Notes on a nanobody against a DUF3892 domain protein

The target was a DUF3892 domain-containing protein from Lactobacillaceae; the sequence shown may be one domain of it. The binder was a nanobody, a single antibody domain that contacts its target mainly through three loops, CDR1 to CDR3. Every structure and every outcome below was computed; none was measured in the laboratory. Residues are numbered sequentially along each chain shown, not by an antibody scheme.

Target sequence: MAKWADKVIVAVHYSNSGESNRVIEKVKVFDYKENKSEDEKDELINGRNILREAVISDINKGTSYVTAYKNKDSGNYYKGKEVIVYAVKSKNYIKTEKNEKTEDNLDKIEEF

Starting design: EVQLVESGGGLVQAGGSLRLSCVASGITIEDELMAWYRQPPGNERDWVATIYLDNINYADSVKGRFTVSRDNAKNTLYLQMNSLEPEDTATYYCWDRRDRIWGQGTLVTVSS

The two are predicted to dock like this:
Amino acid sequence: MAKWADKVIVAVHYSNSGESNRVIEKVKVFDYKENKSEDEKDELINGRNILREAVISDINKGTSYVTAYKNKDSGNYYKGKEVIVYAVKSKNYIKTEKNEKTEDNLDKIEEF
Amino acid sequence: EVQLVESGGGLVQAGGSLRLSCVASGITIEDELMAWYRQPPGNERDWVATIYLDNINYADSVKGRFTVSRDNAKNTLYLQMNSLEPEDTATYYCWDRRDRIWGQGTLVTVSS
Repeated sequence: MAKWADKVIVAVHYSNSGESNRVIEKVKVFDYKENKSEDEKDELINGRNILREAVISDINKGTSYVTAYKNKDSGNYYKGKEVIVYAVKSKNYIKTEKNEKTEDNLDKIEEF
Repeated sequence: EVQLVESGGGLVQAGGSLRLSCVASGITIEDELMAWYRQPPGNERDWVATIYLDNINYADSVKGRFTVSRDNAKNTLYLQMNSLEPEDTATYYCWDRRDRIWGQGTLVTVSS
């Protein structure tokens, strides 16, 4: 089975300050642990919150990120989309698709 | 087999310029996250710059002096280094995220 990514984002937190910029403040992230044994499933481990700036720095340095979504019925996560850093008007944003919007956008990810 | 071959290093006086090349085979660099790293003598490898999609990011220490570009037809990544300082002395490596491989490196020595 193919590894999803190095890290997996499962939720995002926008600032509660009421600013209109709509940028993510922090994300809930897990490390993706490959289990190379046929009898062991891959795992999401080390859940924690990190700032968006750490995500941007990680991606620039070659750490891969994907989003993940929770299956409501099974409780299991399923793989989402690649998270990229994309510049619009000289500012970096984190997104799941290349576009010219001046916002972070990780698609339908949960908010916390 | 993926290979990355750096070239263009050498001895240059402070204030001078060099252009490094990284020729890739077995991978299409246009589609991949590609990076330049450098390893100063006796130190750890430091991130220099990344190109992914149409987005280029630089370490603060090289911003304004170094420029990354690529020639997709030649499958070649470039690092133009201007206003070189003795602190830029290092072995320079290109790196691809997909395969997590390094080239052999090319030595840049900046004399005062």

The starting nanobody sat over the end of a target helix (Asn60, Lys61), the glycine after it (Gly62) and a nearby strand (Ile84 to Ala87). From the binder's framework, Tyr37 and Trp47 hydrogen-bonded to the backbone of the target's Lys61 and Asn60. In CDR2, Thr50 bonded to the backbone of Asn60, Tyr52 reached Glu82, and Leu53, Asp54, Asn55 and Asn57 ran along the strand and out to Lys98. Leu33 in CDR1 and Trp95 in CDR3 covered Gly62. Two CDR3 arginines made salt bridges, Arg97 with Glu82 and Arg100 with Asp6. Each trial below was made on the reference, the best design so far.

Trial 1. The mutations were N57Q in CDR2 and R97F in CDR3. The pair was predicted to bind far worse, so the reference stayed as it was. Asn57 had hydrogen-bonded to the target's Asn60 and Asn92, while Arg97 had covered Gly62 and paired with Glu82. The model gave no dependable placement for the variant, so its new contacts cannot be read. Phenylalanine has no charge to offer Glu82, which may have contributed.

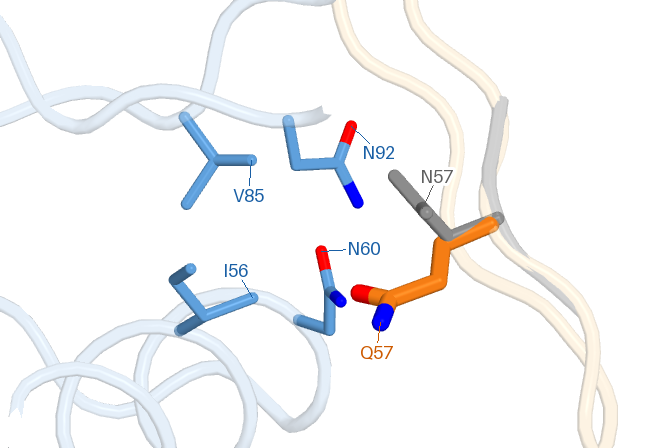
Close-up of N57Q laid onto the starting design's pose, with the old side chain gray, the new one orange and the target's Ile56, Asn60, Val85 and Asn92 blue. Only one of the repeated predictions is pictured each time, with dashes for its possible hydrogen bonds; only those that persist from model to model count as bonds in the text.

Trial 2. L53I and N57Y, both in CDR2, were tried together. Computed binding went down by a large margin, and the reference was kept. Leu53 had rested against the target's Ile84, and Asn57 had bonded to Asn60 and Asn92. Again no reliable pose emerged. Tyrosine is much bulkier than asparagine and may have fitted poorly at position 57, but the trial does not separate the two changes.

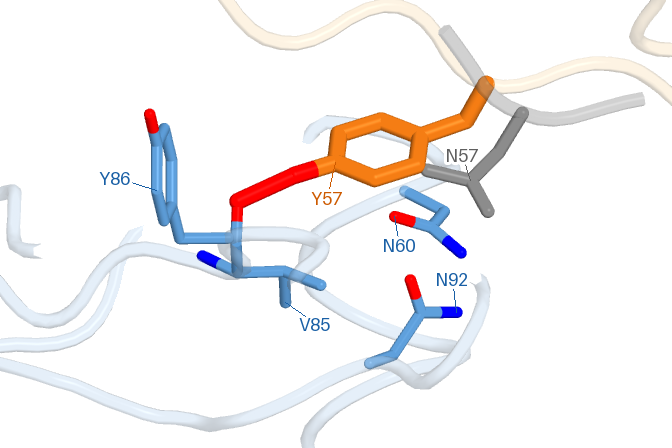
Close-up of N57Y, with the target's Asn60, Val85, Tyr86 and Asn92.

Trial 3. Two CDR3 residues were changed, W95H and R100Y. This was expected to reduce affinity greatly; the reference did not change. Trp95 had lain over the target's Gly62, and Arg100 had held Asp6 through a salt bridge. The binder's position could not be modelled with confidence. Tyrosine lacks arginine's positive charge, so loss of the Asp6 pairing is a plausible part of the drop.

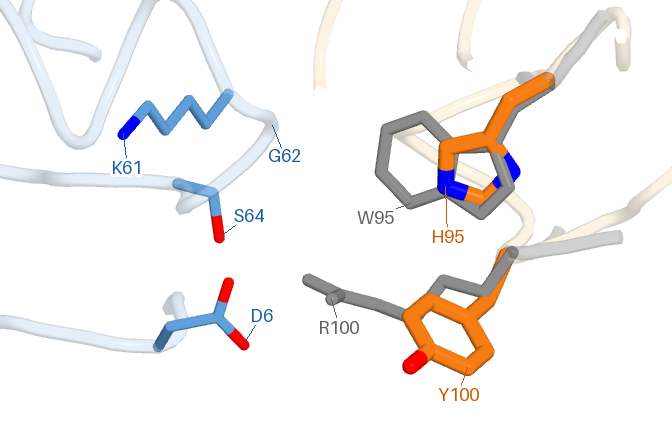
Close-up of W95H and R100Y laid onto the starting design's pose, with the target's Asp6, Lys61, Gly62 and Ser64.

Trial 4. L33G in CDR1 was combined with N55D in CDR2. The result was a large predicted loss, leaving the reference in place. Leu33 had covered the target's Gly62; Asn55 had touched Tyr86 and bonded to the backbone of Ala87. The variant had no trustworthy pose. Glycine has no side chain with which to replace leucine's contact, a likely contributor, though the share due to N55D is unknown.

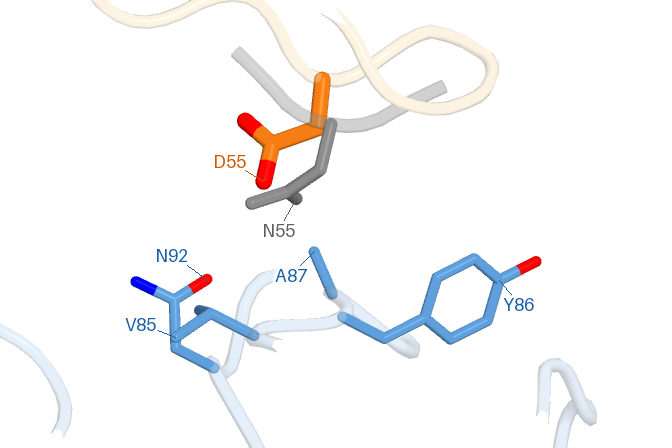
Close-up of N55D, with the target's Val85, Tyr86, Ala87 and Asn92.

Trial 5. L33F in CDR1 and L53Q in CDR2 came next. Computed binding went up by a large margin, and both mutations were carried forward in a new reference. Phe33 touched the target's Asn60 as well as Gly62, whereas Gln53 only grazed Ile84. Tyr52 now reached Ile84, and Asn57 bonded to the backbone of Val85. There were losses too: Asp54 gave up its salt bridge with Lys98, Asn55 its bond to the Ala87 backbone, and Thr50 its packing against Asn60. The larger aromatic ring at position 33 probably helped, but the pair was not tested apart.

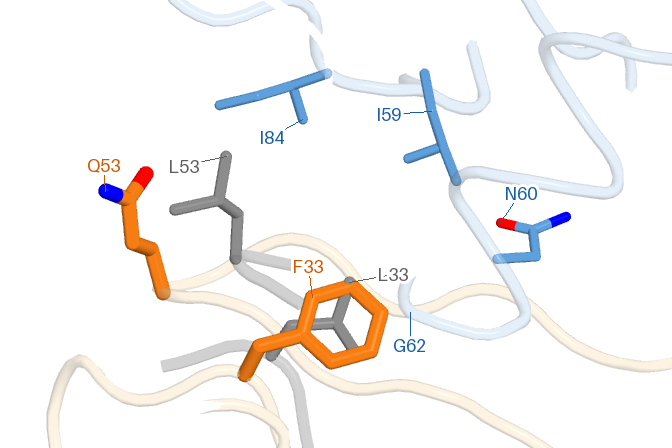
Close-up of L33F and L53Q, with the target's Ile59, Asn60, Gly62 and Ile84.

Trial 6. Three CDR2 mutations were made, Y52W, Q53L and N55Y. The triple was predicted to bind far worse than the reference, which was retained. Trp52 still touched the target's Glu82 and Ile84 but lost the hydrogen bond to Glu82. Leu53 made only slight contact with Lys98. Tyr55 exchanged its predecessor's contacts with Val85's backbone and Tyr86 for a bond to Asn60 and packing on Val85. Asp54 regained its Lys98 salt bridge, while Asn57 lost its bond to the Val85 backbone. The lost Glu82 bond may have mattered, but these contacts do not fully explain so large a fall.

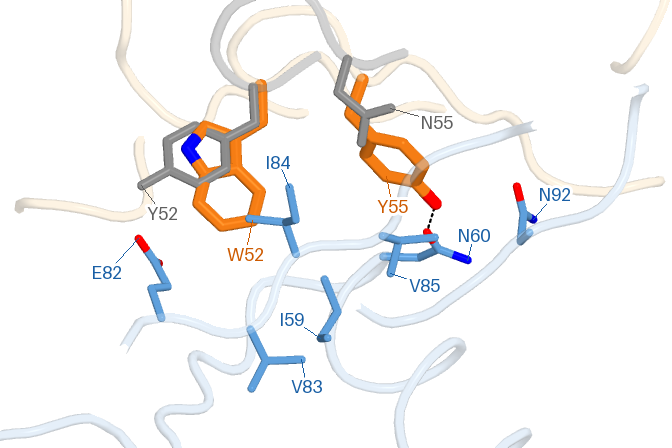
Close-up of Y52W and N55Y, with the target's Ile59, Asn60, Glu82, Val83, Ile84, Val85 and Asn92.

Trial 7. D54N and N55Y, neighbors in CDR2, were tested as a pair. Affinity was expected to fall greatly, and the reference stood. Asp54 had only brushed the target's Lys98; Asn54 made no lasting contact. Tyr55 again bonded to Asn60 and lay against Val85. Elsewhere, Tyr52 lost Ile84 and Asn57 lost the Val85 backbone. Those losses nearby may have outweighed what Tyr55 gained.

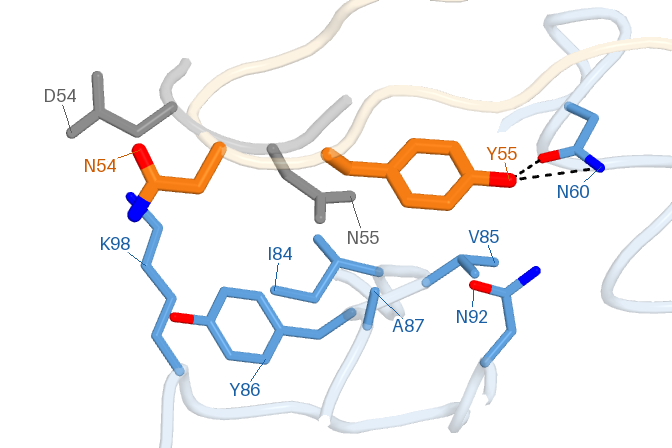
Close-up of D54N and N55Y, with the target's Asn60, Ile84, Val85, Tyr86, Ala87, Asn92 and Lys98.

Trial 8. The changes were N57D in CDR2 with W95Q and R100S in CDR3. Computed binding dropped by a wide margin; the reference was unchanged. The nanobody was placed differently on the target: Asp57 now bonded to Asn71, Ser74, Asn76 and Tyr78, far from its earlier partners Asn60 and Val85. Gln95 and Ser100 held no stable contacts, so the coverage of Gly62 and the salt bridge to Asp6 were gone. Serine is short and uncharged, which fits the loss at Asp6, but which mutation moved the binder is unclear.

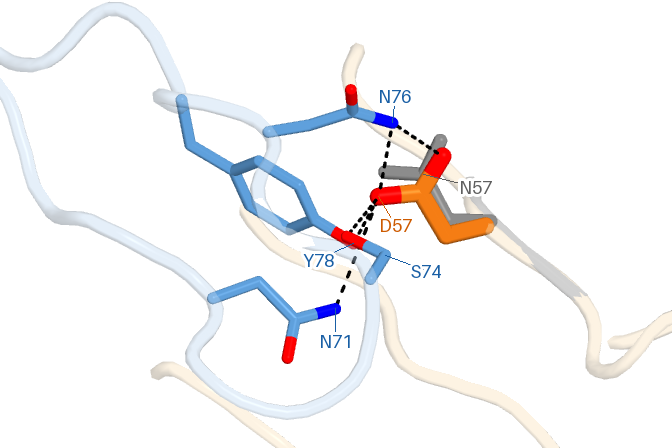
Close-up of N57D, with the old binder laid onto the new pose and the target's Asn71, Ser74, Asn76 and Tyr78.

Trial 9. Y52W and D54N, both in CDR2, were combined. A large predicted loss followed, and the reference was kept. Tyr52 had bonded to the target's Glu82 and rested on Ile84, while Asp54 had barely met Lys98. No dependable arrangement was found for the variant. Tryptophan is larger than tyrosine and lacks its hydroxyl, so a poorer fit at position 52 is possible.

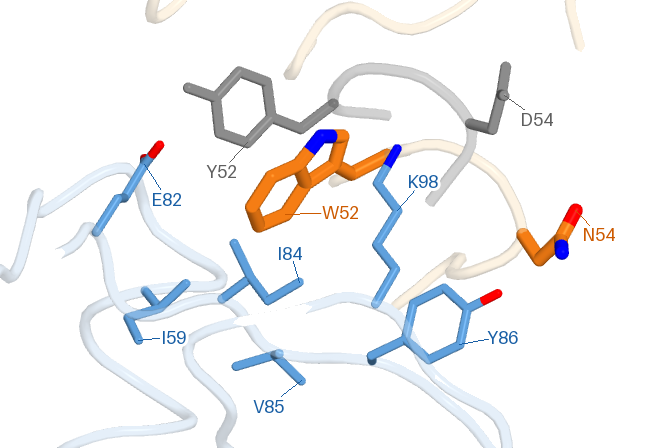
Close-up of Y52W and D54N, with the target's Ile59, Glu82, Ile84, Val85, Tyr86 and Lys98.

Trial 10. N57M in CDR2 was paired with R97T in CDR3. The variant was predicted to bind far worse, and the reference remained. Asn57 had touched the target's Asn60 and Val85 and bonded to the latter's backbone; Arg97 had covered Gly62 and paired with Glu82. The model could not place the variant dependably. Threonine is short and neutral, so it could not have restored the charge pairing with Glu82, a probable part of the cost.

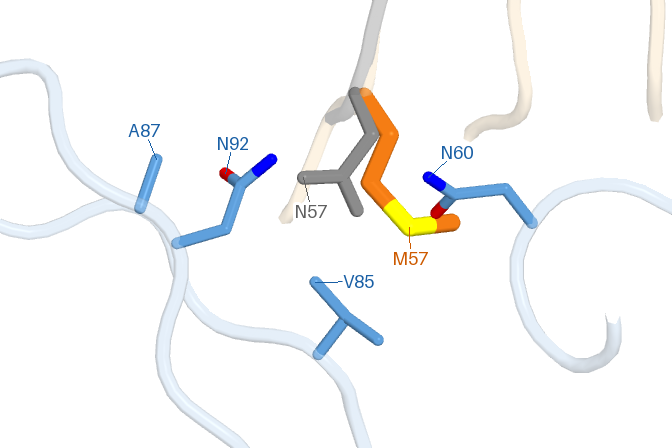
Close-up of N57M laid onto the reference's pose, with the target's Asn60, Val85, Ala87 and Asn92.

Trial 11. D54L and N55T altered adjacent CDR2 residues. Computed binding went down sharply, so neither was carried forward. Leu54, like Asp54, only skimmed the target's Lys98. Thr55 made faint contact with Val85, Tyr86 and Lys98, where Asn55 had packed on Tyr86 and bonded to the Val85 backbone. Tyr52 also lost Ile84. Threonine's smaller side chain may explain the weaker hold at position 55.

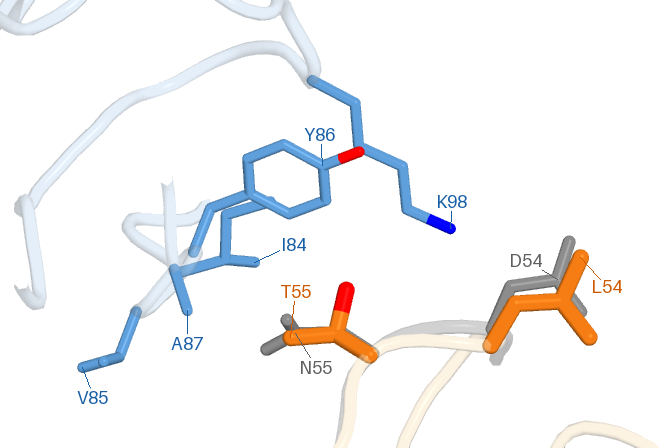
Close-up of D54L and N55T, with the target's Ile84, Val85, Tyr86, Ala87 and Lys98.

Trial 12. D54G in CDR2 was tried with R98T in CDR3. The pair was predicted to bind worse, a clear loss but not among the largest, and the reference held. Gly54 gave up the slight contact with the target's Lys98, though the backbone of Gln53 gained a hydrogen bond to that lysine. Position 98 had no steady target contact before or after. The contacts leave the loss largely unexplained.

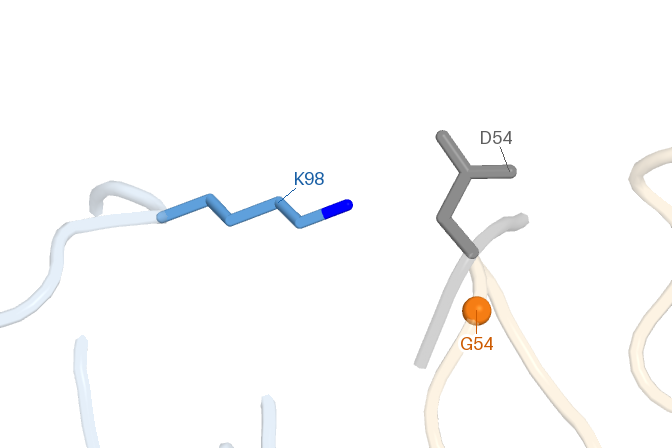
Close-up of D54G, with the target's Lys98.

Trial 13. Y52A in CDR2 joined R97H and R100S in CDR3. Affinity was expected to be greatly reduced; the reference did not move. The three original residues had supplied a bond to the target's Glu82 and contact with Ile84 (Tyr52), a salt bridge to Glu82 (Arg97) and another to Asp6 (Arg100). No reliable pose was obtained. Removing this much polar and charged contact at once probably hurt, but no single change can be blamed.

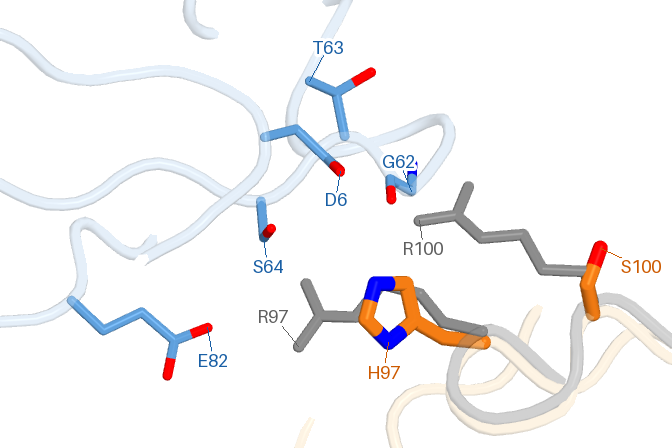
Close-up of R97H and R100S laid onto the reference's pose, with the target's Asp6, Gly62, Thr63, Ser64 and Glu82.

Trial 14. F33L returned CDR1 to its starting residue, alongside R100T in CDR3. The outcome was a large predicted loss, and the reference kept Phe33 and Arg100. Phe33 had touched the target's Asn60 and Gly62; Arg100 had paired with Asp6. The modelled placement was not dependable. Threonine's lack of charge would remove the Asp6 salt bridge, a likely contributor, with the effect of Leu33 left unresolved.

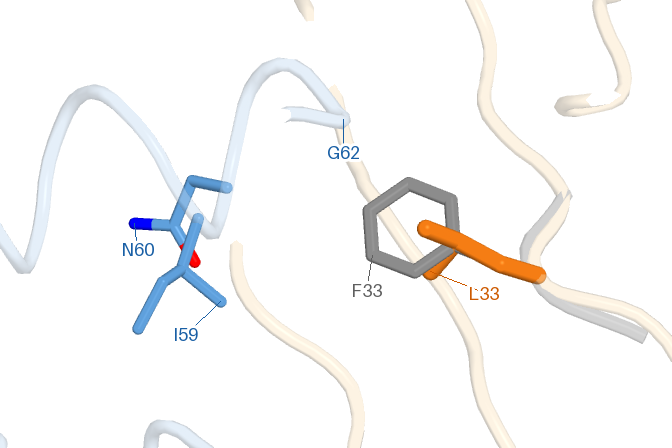
Close-up of F33L laid onto the reference's pose, with the target's Ile59, Asn60 and Gly62.

Trial 15. Three CDR2 residues changed together: Q53L, D54N and N57A. The variant was predicted to bind better, a plain gain, and all three mutations entered the new reference. Leu53 lay against the target's Ile84 and Lys98, where Gln53 had made little contact. Asn54 touched Tyr86 and Ala87 and bonded to the Ala87 backbone. Ala57 kept contact with Asn60 but lost Val85 and its backbone bond. Asn55 shifted to bond with Asn60 and rest on Val85. The new contacts at 53 and 54 may have repaid the loss at 57; the trial cannot rank the three.

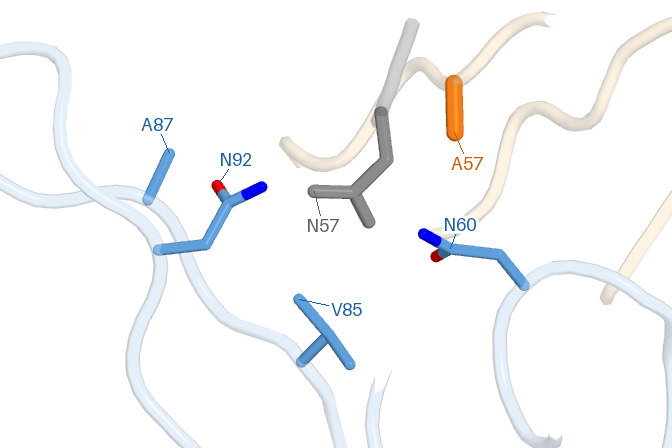
Close-up of N57A, with the target's Asn60, Val85, Ala87 and Asn92.

Trial 16. Y52K and L53F in CDR2 were joined by W95S in CDR3. Computed binding fell by a large amount, and the reference was preserved. Tyr52 had served the target's Glu82 and Ile84, Leu53 had covered Ile84 and Lys98, and Trp95 had covered Gly62. The variant's pose was too uncertain to interpret. Serine is far smaller than tryptophan, so lost cover over Gly62 is one possible cause.

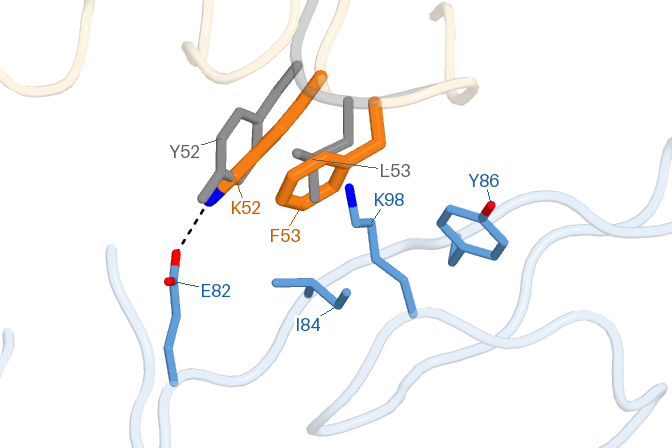
Close-up of Y52K and L53F, with the target's Glu82, Ile84, Tyr86 and Lys98.

Trial 17. E32K in CDR1 and N55Y in CDR2 were introduced together. The pair brought a predicted gain of plain size, and both became part of the reference. Position 32 had no steady target contact before or after. Tyr55 kept the bond to the target's Asn60 and the contact with Val85, and added packing on Asn60 and Asn92. Leu53 lost Ile84. Tyrosine's larger aromatic surface probably helped here, although any contribution from Lys32 is hidden.

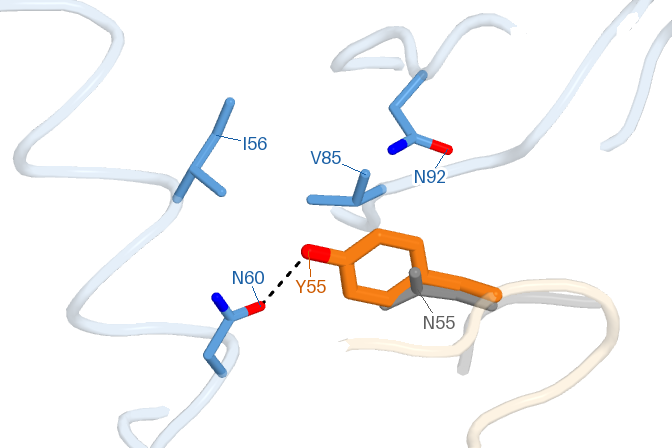
Close-up of N55Y, with the target's Ile56, Asn60, Val85 and Asn92.

Trial 18. L53M in CDR2 was tried with R100Q in CDR3. The variant was predicted to bind worse, a plain loss, and the reference was left alone. Met53 touched the target's Lys98 but not Tyr86, which Leu53 had also covered. Gln100 had no lasting contact, so the salt bridge to Asp6 disappeared. Glutamine is neutral, and that lost charge pairing is a reasonable partial explanation.

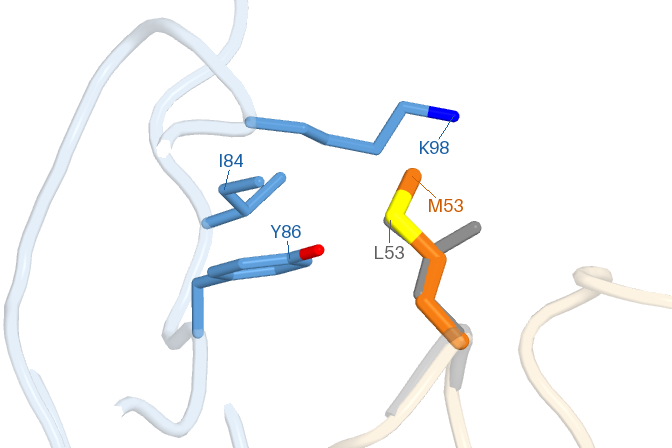
Close-up of L53M, with the target's Ile84, Tyr86 and Lys98.

The best design overall was the reference formed in trial 17. It differed from the start by E32K, L33F, D54N, N55Y and N57A, with position 53 back to its original leucine, and its computed binding was far better than the starting design's.

Final design: EVQLVESGGGLVQAGGSLRLSCVASGITIEDKFMAWYRQPPGNERDWVATIYLNYIAYADSVKGRFTVSRDNAKNTLYLQMNSLEPEDTATYYCWDRRDRIWGQGTLVTVSS

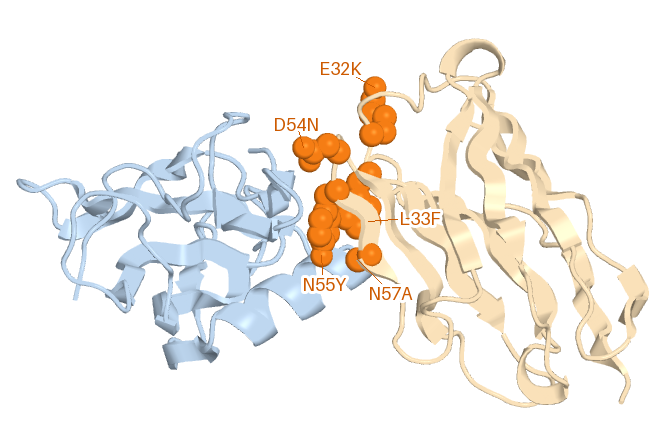
The whole final complex, target pale blue and binder pale orange, with the side chains that differ from the start as orange spheres.

What does this target want from a binder? The predictions favored a large aromatic side chain at position 33, where Phe33 finally lay against the target's Ile59, Asn60 and Gly62. Glycine and a return to leucine both appeared in losing pairs. In CDR3, they favored keeping Trp95 over Gly62, Arg97 beside Glu82 and Arg100 beside Asp6. Every trial that replaced one of these lost, always with other mutations present, so the cost of each alone is unknown. Losing the positive charge at position 100 is best avoided.

In CDR2, Tyr52 was favored for its bond to Glu82 and contact with Ile84; tryptophan, alanine and lysine all appeared in losing combinations. Position 53 suited leucine in the final setting, against Tyr86 and Lys98, yet glutamine was part of an earlier gain. Positions 54 and 55 depended on their surroundings. Asn54 and Tyr55 lost when tried together in trial 7, but each later joined a winning combination. In the final design, Asn54 held the Ala87 backbone while Tyr55 spanned Asn60, Val85 and Asn92. At position 57, small alanine was accepted, while glutamine, tyrosine, aspartate and methionine all came in losing sets, so bulk or charge there is a risk.

Tyr37, Trp47 and Thr50 were never altered; their bonds to the backbone of Lys61 and Asn60 lasted into the final design, and keeping them is the cautious choice. The broader lesson is to preserve the charge pairs and the cover over Gly62, then to adjust CDR2 as a connected group, since a residue that fails in one setting may be favored in another.